Engineer: The target is adenosylmethionine decarboxylase from Rhodobacterales, possibly just one domain of it. The site covers a strand and a neighbouring helix.

Target sequence: MDQFIPGTHLLIDHRGGKGMTDAALLEKVMRGAAEAAGATVLSAHFHSFPDRAGVTGVLLLAESHISVHTWPEHDYAAFDIFVCGEGTGKKAADYLARALLPDWTQIRAVQRNHFSHPVS

Starting minibinder, 70 residues: GRLGVFEISFSTKMSYEDVLEYAKEKIKEYFPDASEEEQQKMFDEVKERMEKKGKEDPIARFFIILDVLL

How do they meet?

Analyst: Every structure and outcome here is computed, and none is measured. The binder's first strand and flanking loop residues pair backbone to backbone with the target from Asp103 to Gln111. Its third helix rests against that strand and the target helix spanning Lys90 to Arg98. Each trial alters the template, meaning the best binder so far, and is compared with it.

Engineer: The first trial puts leucine in place of Asp57, in a loop. What happens?

Analyst: That is expected to reduce affinity. Asp57 forms a salt bridge with target Arg98, which leucine cannot do. This may explain the loss, although the variant's pose is too uncertain to show its contacts.

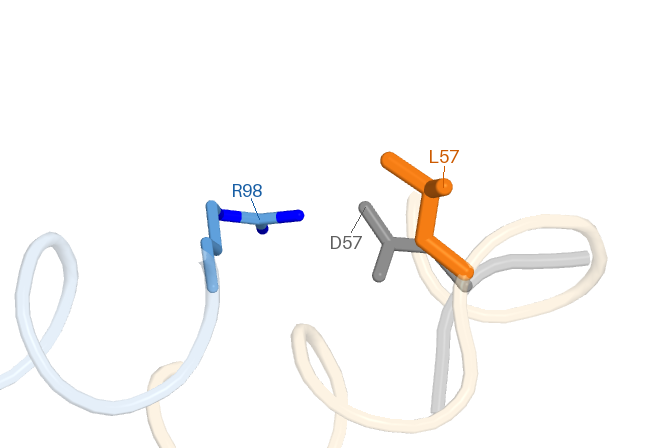
Leucine in place of Asp57, overlaid on the template's pose near target Arg98, with the old side chain gray, the new orange and target residues blue. Only one of the repeated predictions is pictured each time, with dashes for its possible hydrogen bonds; the discussion ignores those that don't recur across predictions.

Engineer: And proline in place of Leu3, in the opening loop?

Analyst: It is expected to enhance affinity, so Pro3 enters the template. Both residues only graze target His114, leaving the gain unexplained by contacts. Proline might stiffen the loop.

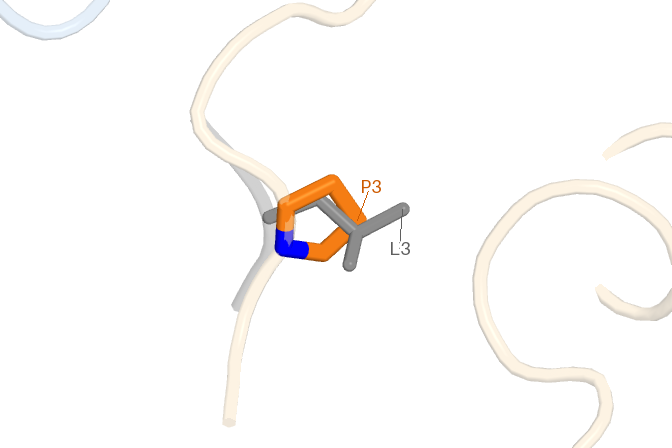
Proline in place of the binder's Leu3.

Engineer: What about alanine in place of loop residue Gly4, tyrosine in place of strand residue Phe10 and leucine in place of helix residue Ile59?

Analyst: Together they are expected to enhance affinity, and all three carry forward. Ala4 keeps the backbone hydrogen bond to target Gln111 and adds packing against His114. Tyr10 and Leu59 preserve their predecessors' contacts, while binder Glu7, Ser9 and Thr12 gain packing. No single substitution can take the credit.

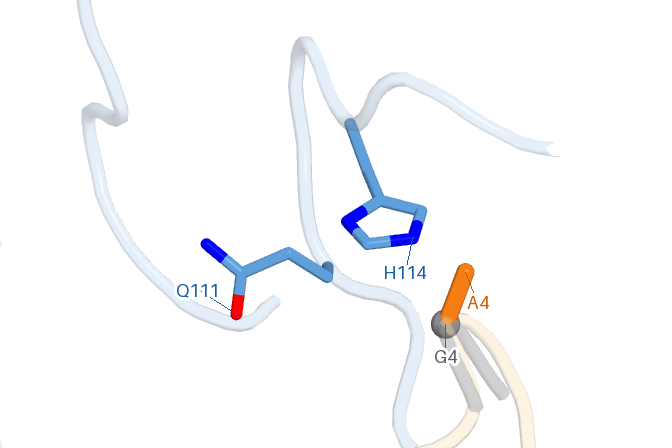
Alanine in place of Gly4, beside target Gln111 and His114.

Engineer: On the strand, how does isoleucine in place of Glu7 fare?

Analyst: This substitution is expected to reduce affinity sharply. Isoleucine still lies against target Gln106 and Arg108 but loses glutamate's hydrogen bond to Gln106. These polar neighbours may prefer a partner capable of hydrogen bonding.

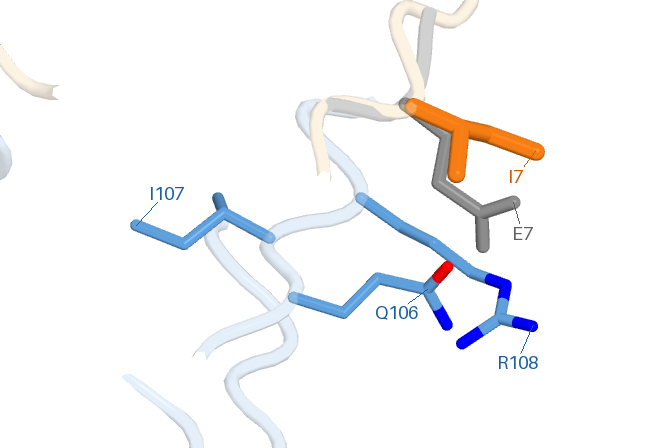
Isoleucine in place of Glu7, facing target Gln106, Ile107 and Arg108.

Engineer: Nearby, leucine in place of Val5 with tyrosine in place of Phe6?

Analyst: The pair is expected to reduce affinity. Valine nestles against target Arg108 and Val110, whereas leucine hardly meets them. Tyr6 retains the backbone bond and packing with target Ala109. Looser contact at position 5 is a plausible cause, though not an isolated one.

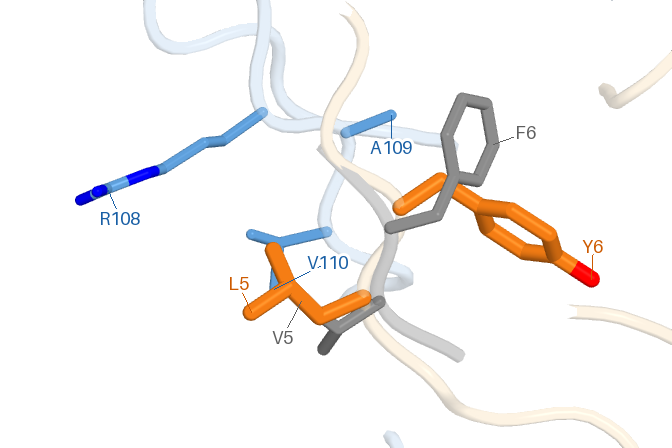
Leucine in place of Val5 and tyrosine in place of Phe6, along target Arg108 to Val110.

Engineer: Suppose we have tyrosine in place of Glu7 and, in the third helix, serine in place of Phe62.

Analyst: That is expected to reduce affinity greatly. In the template, Glu7 hydrogen-bonds to target Gln106, and Phe62 covers target Thr105 and Ile107. Small, polar serine probably cannot replace that ring, but no reliable pose emerges to show either new residue's contacts.

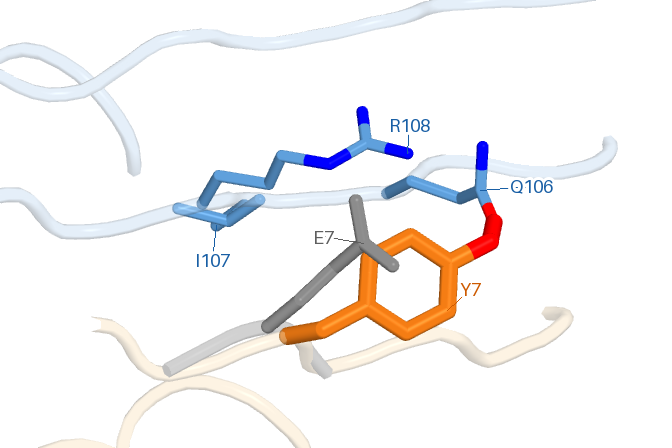
Tyrosine in place of Glu7, with target Gln106, Ile107 and Arg108.

Engineer: How about tyrosine in place of strand residue Ser9 and aspartate in place of helix residue Phe63?

Analyst: These are expected to reduce affinity. Phe63 lies across target Ala93, Asp94, Ala97 and Ile107; aspartate gives that up and brings a negative charge near Asp94, suggesting repulsion. Tyr9 keeps contact with target Gln106 but loses Trp104, so either substitution could contribute.

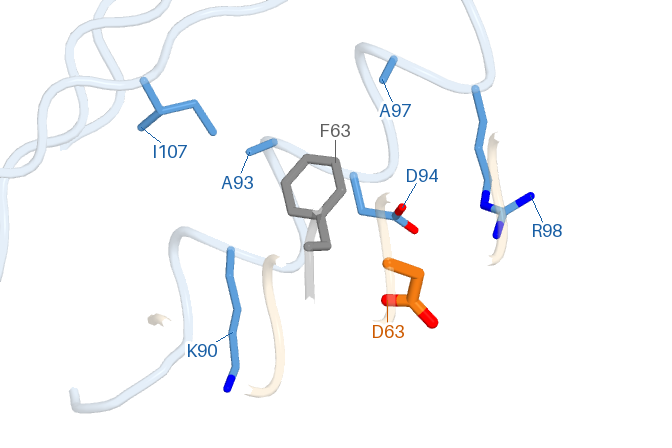
Aspartate in place of Phe63, near target Ala93, Asp94, Ala97 and Ile107.

Engineer: What does tyrosine in place of Glu7 do alone?

Analyst: By itself, it is expected to reduce affinity. Tyrosine keeps the hydrogen bond to target Gln106 and the packing with Gln106 and Arg108, so those contacts do not explain the loss. Binder Ser9 trades its packing for a hydrogen bond, perhaps adjusting to the bulky ring.

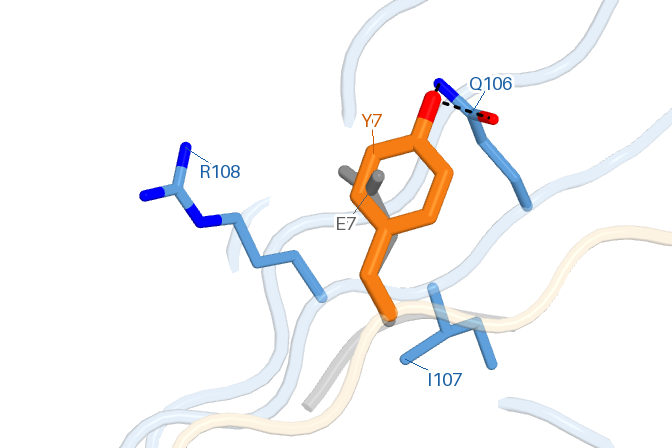
Tyrosine in place of Glu7, opposite target Gln106, Ile107 and Arg108.

Engineer: In the third helix, isoleucine in place of Ala60?

Analyst: It is expected to reduce affinity steeply. Either residue scarcely reaches target Arg98, so the contacts offer no explanation. A larger, beta-branched side chain might disturb the binder's own helix.

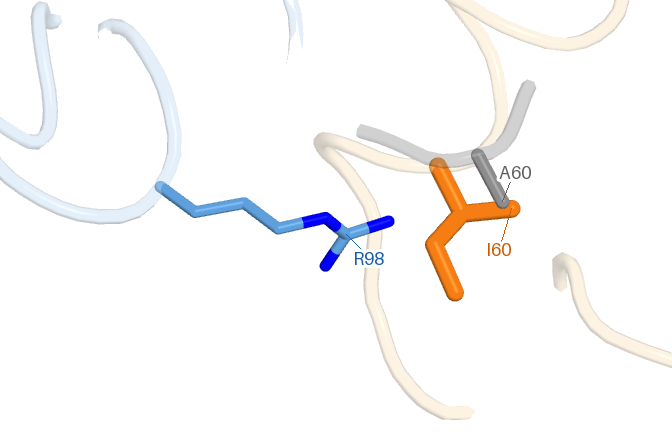
Isoleucine in place of Ala60, near target Arg98.

Engineer: Further along that helix, alanine in place of Leu66?

Analyst: Shortening this side chain is expected to reduce affinity. Leucine reaches target Lys90 and Ile107, while alanine only brushes Lys90. Binder Leu70 also loses its packing there. The patch appears to need nonpolar bulk.

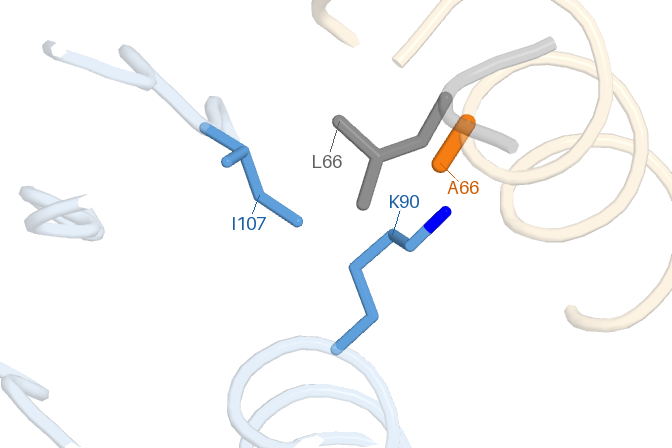
Alanine in place of Leu66, with target Lys90 and Ile107.

Engineer: And glutamate in place of Leu66?

Analyst: That too is expected to reduce affinity. Glutamate keeps contact with target Ile107 but loses Lys90 and sits near the like-charged Asp94. Binder Phe63 also slips off target Ala93 and Ile107. An acid seems poorly suited here.

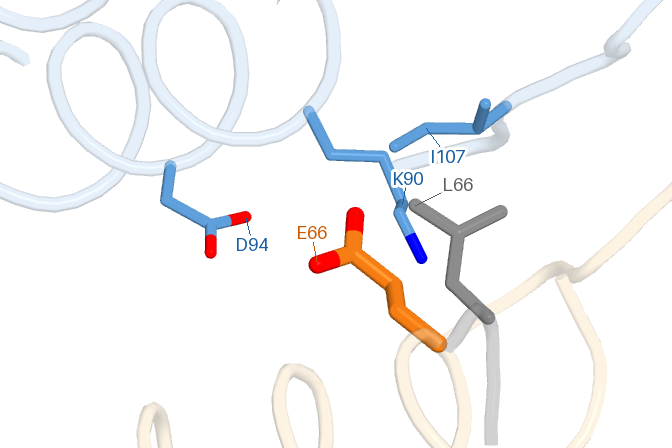
Glutamate in place of Leu66, among target Lys90, Asp94 and Ile107.

Engineer: What follows from methionine in place of Glu7, leucine in place of neighbouring Ile8 and asparagine in place of Phe62?

Analyst: The combination is expected to reduce affinity markedly. Met7 loses the hydrogen bond to target Gln106 and the packing with Arg108, while Asn62 largely withdraws from target Thr105 and Ile107. Leu8 keeps the backbone bond to Ile107. Losses on both strand and helix may add up.

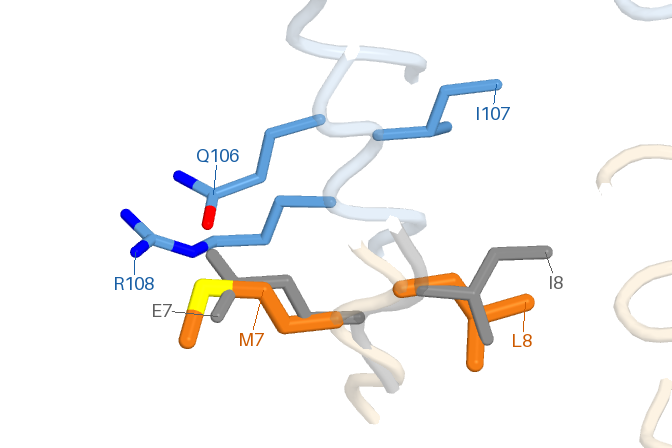
Methionine in place of Glu7 and leucine in place of Ile8, along target Gln106 to Arg108.

Engineer: Then phenylalanine in place of Tyr10, with glutamine in place of Ala60?

Analyst: They are expected to reduce affinity substantially. The pose shifts, position 10 loses its backbone bond to target Thr105, and binder Glu7 lets go of target Gln106. Gln60 finds no lasting contact. Phe10 makes that backbone bond in the starting design, which casts suspicion on enlarging Ala60 without proving it responsible.

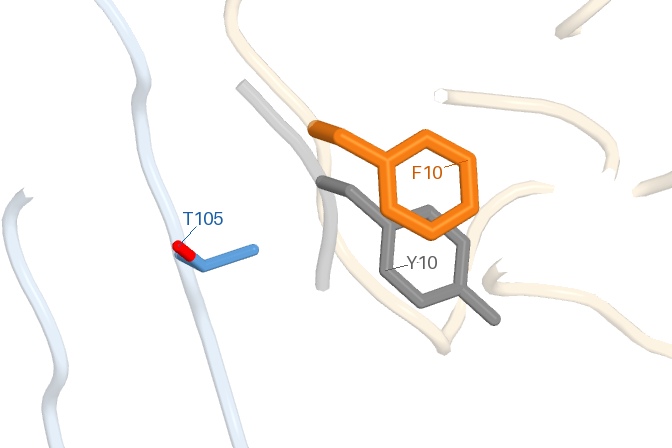
Phenylalanine in place of Tyr10, beside target Thr105.

Engineer: What of glutamine in place of Leu59 and tyrosine in place of Phe62?

Analyst: This pair is expected to reduce affinity strongly. Leucine rests on target Ala97 and Arg98, which polar glutamine merely skims. Tyr62 still covers target Thr105 and Ile107, but binder Thr12 loses its backbone bond to target Asp103. Lost nonpolar packing may matter, as may the added hydroxyl.

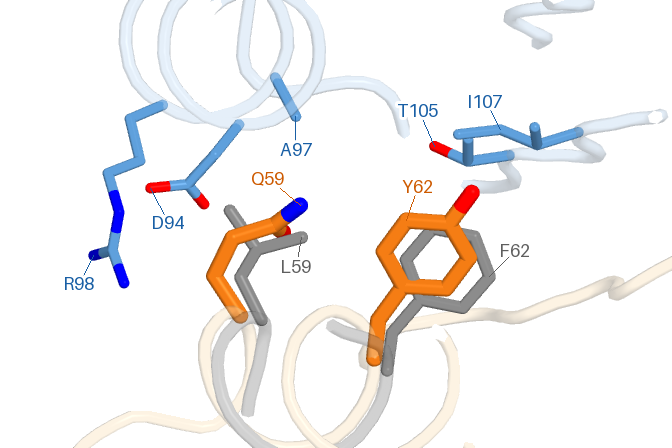
Glutamine in place of Leu59 and tyrosine in place of Phe62, near target Ala97, Arg98, Thr105 and Ile107.

Engineer: Consider arginine in place of loop residue Thr12, glutamate in place of Asp57 and glutamine in place of Leu66.

Analyst: Collectively they are expected to reduce affinity by a wide margin. Arg12 adds a salt bridge to target Asp103, and Glu57 preserves the one to target Arg98. However, Gln66 and binder Phe63 both lose target Ile107, which may outweigh the new charge pair.

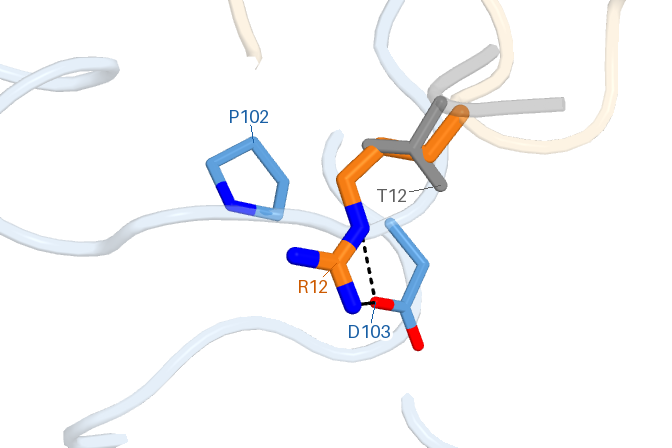
Arginine in place of Thr12, by target Pro102 and Asp103.

Engineer: How about lysine in place of Ala4, leucine in place of Ile8 and lysine in place of Thr12?

Analyst: Affinity is expected to stay about the same, and the template stands. Lys4 adds a hydrogen bond to target Ser116, Lys12 gains a salt bridge to target Asp103, and Leu8 maintains its backbone pairing. Binder Leu66 loses target Ile107, possibly offsetting the gains.

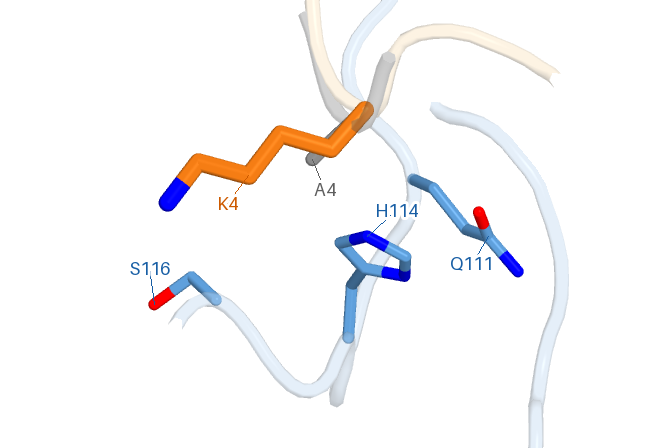
Lysine in place of Ala4, with target Gln111, His114 and Ser116.

Engineer: And threonine in place of Glu7, with lysine in place of Thr12?

Analyst: These are expected to enhance affinity greatly, and both join the template. Thr7 stays against target Gln106 and Arg108, with its hydrogen bond going to Arg108 instead of Gln106. Lys12 keeps the backbone pairing with target Asp103 and exchanges threonine's side-chain hydrogen bond for a salt bridge. Threonine generally suits strands, which may help, but neither substitution is isolated.

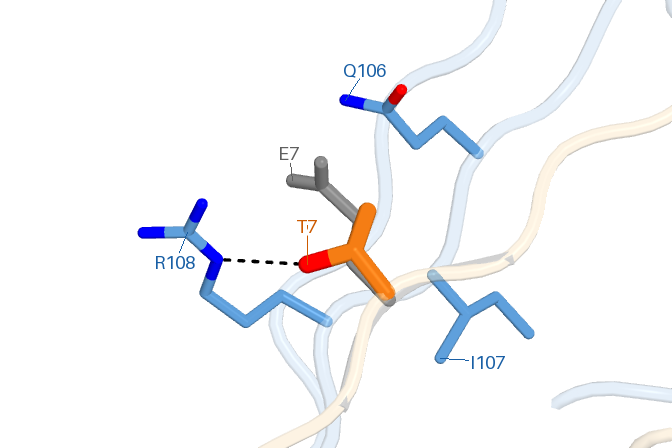
Threonine in place of Glu7, across from target Gln106, Ile107 and Arg108.

Engineer: At the binder's tail, asparagine in place of Leu70?

Analyst: It is expected to reduce affinity. Leucine leans on target Lys90, while asparagine makes only glancing contact, and binder Thr7 and Asp67 lose some packing. Lysine's hydrocarbon stem probably favors a nonpolar neighbour.

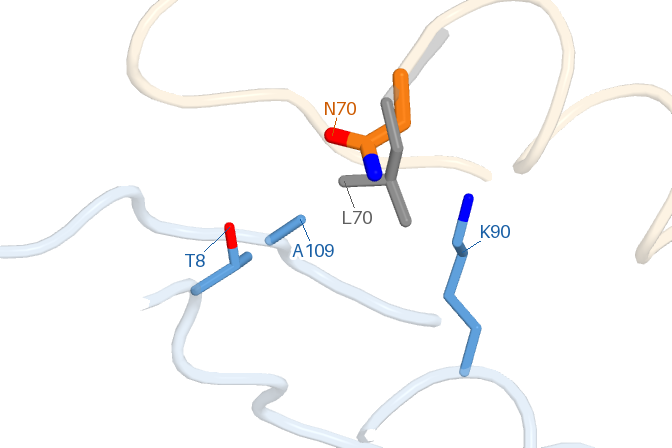
Asparagine in place of Leu70, near target Thr8, Lys90 and Ala109.

Engineer: Which design is best overall?

Analyst: The one carrying Pro3, Ala4, Thr7, Tyr10, Lys12 and Leu59. Together these are expected to enhance affinity greatly over the start, and the interface is confidently predicted.

Its sequence: GRPAVFTISYSKKMSYEDVLEYAKEKIKEYFPDASEEEQQKMFDEVKERMEKKGKEDPLARFFIILDVLL

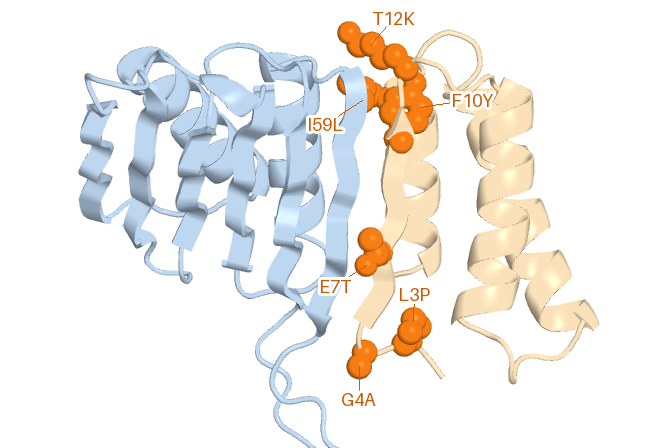
The final complex, with the target pale blue, the binder pale orange and side chains that differ from the start as orange spheres.

Engineer: So what does this target want from a binder?

Analyst: The predictions favor a strand whose positions 4, 6, 8, 10 and 12 pair with the target backbone. Along it, they favor valine at 5 and a small hydrogen-bonding residue at 7, combined with lysine at 12 facing target Asp103.

On the helix, they favor nonpolar bulk: leucines at 59 and 66 and phenylalanines at 62 and 63, covering the surface around target Ala97 and Ile107. Leucine at 70 extends the packing against target Lys90, while acids at 57 and 67 pair with target Arg98 and Lys90.

They disfavor acids near target Asp94, small or polar replacements for the helix's packing residues, larger side chains at 60, and purely nonpolar or bulky aromatic residues at 7.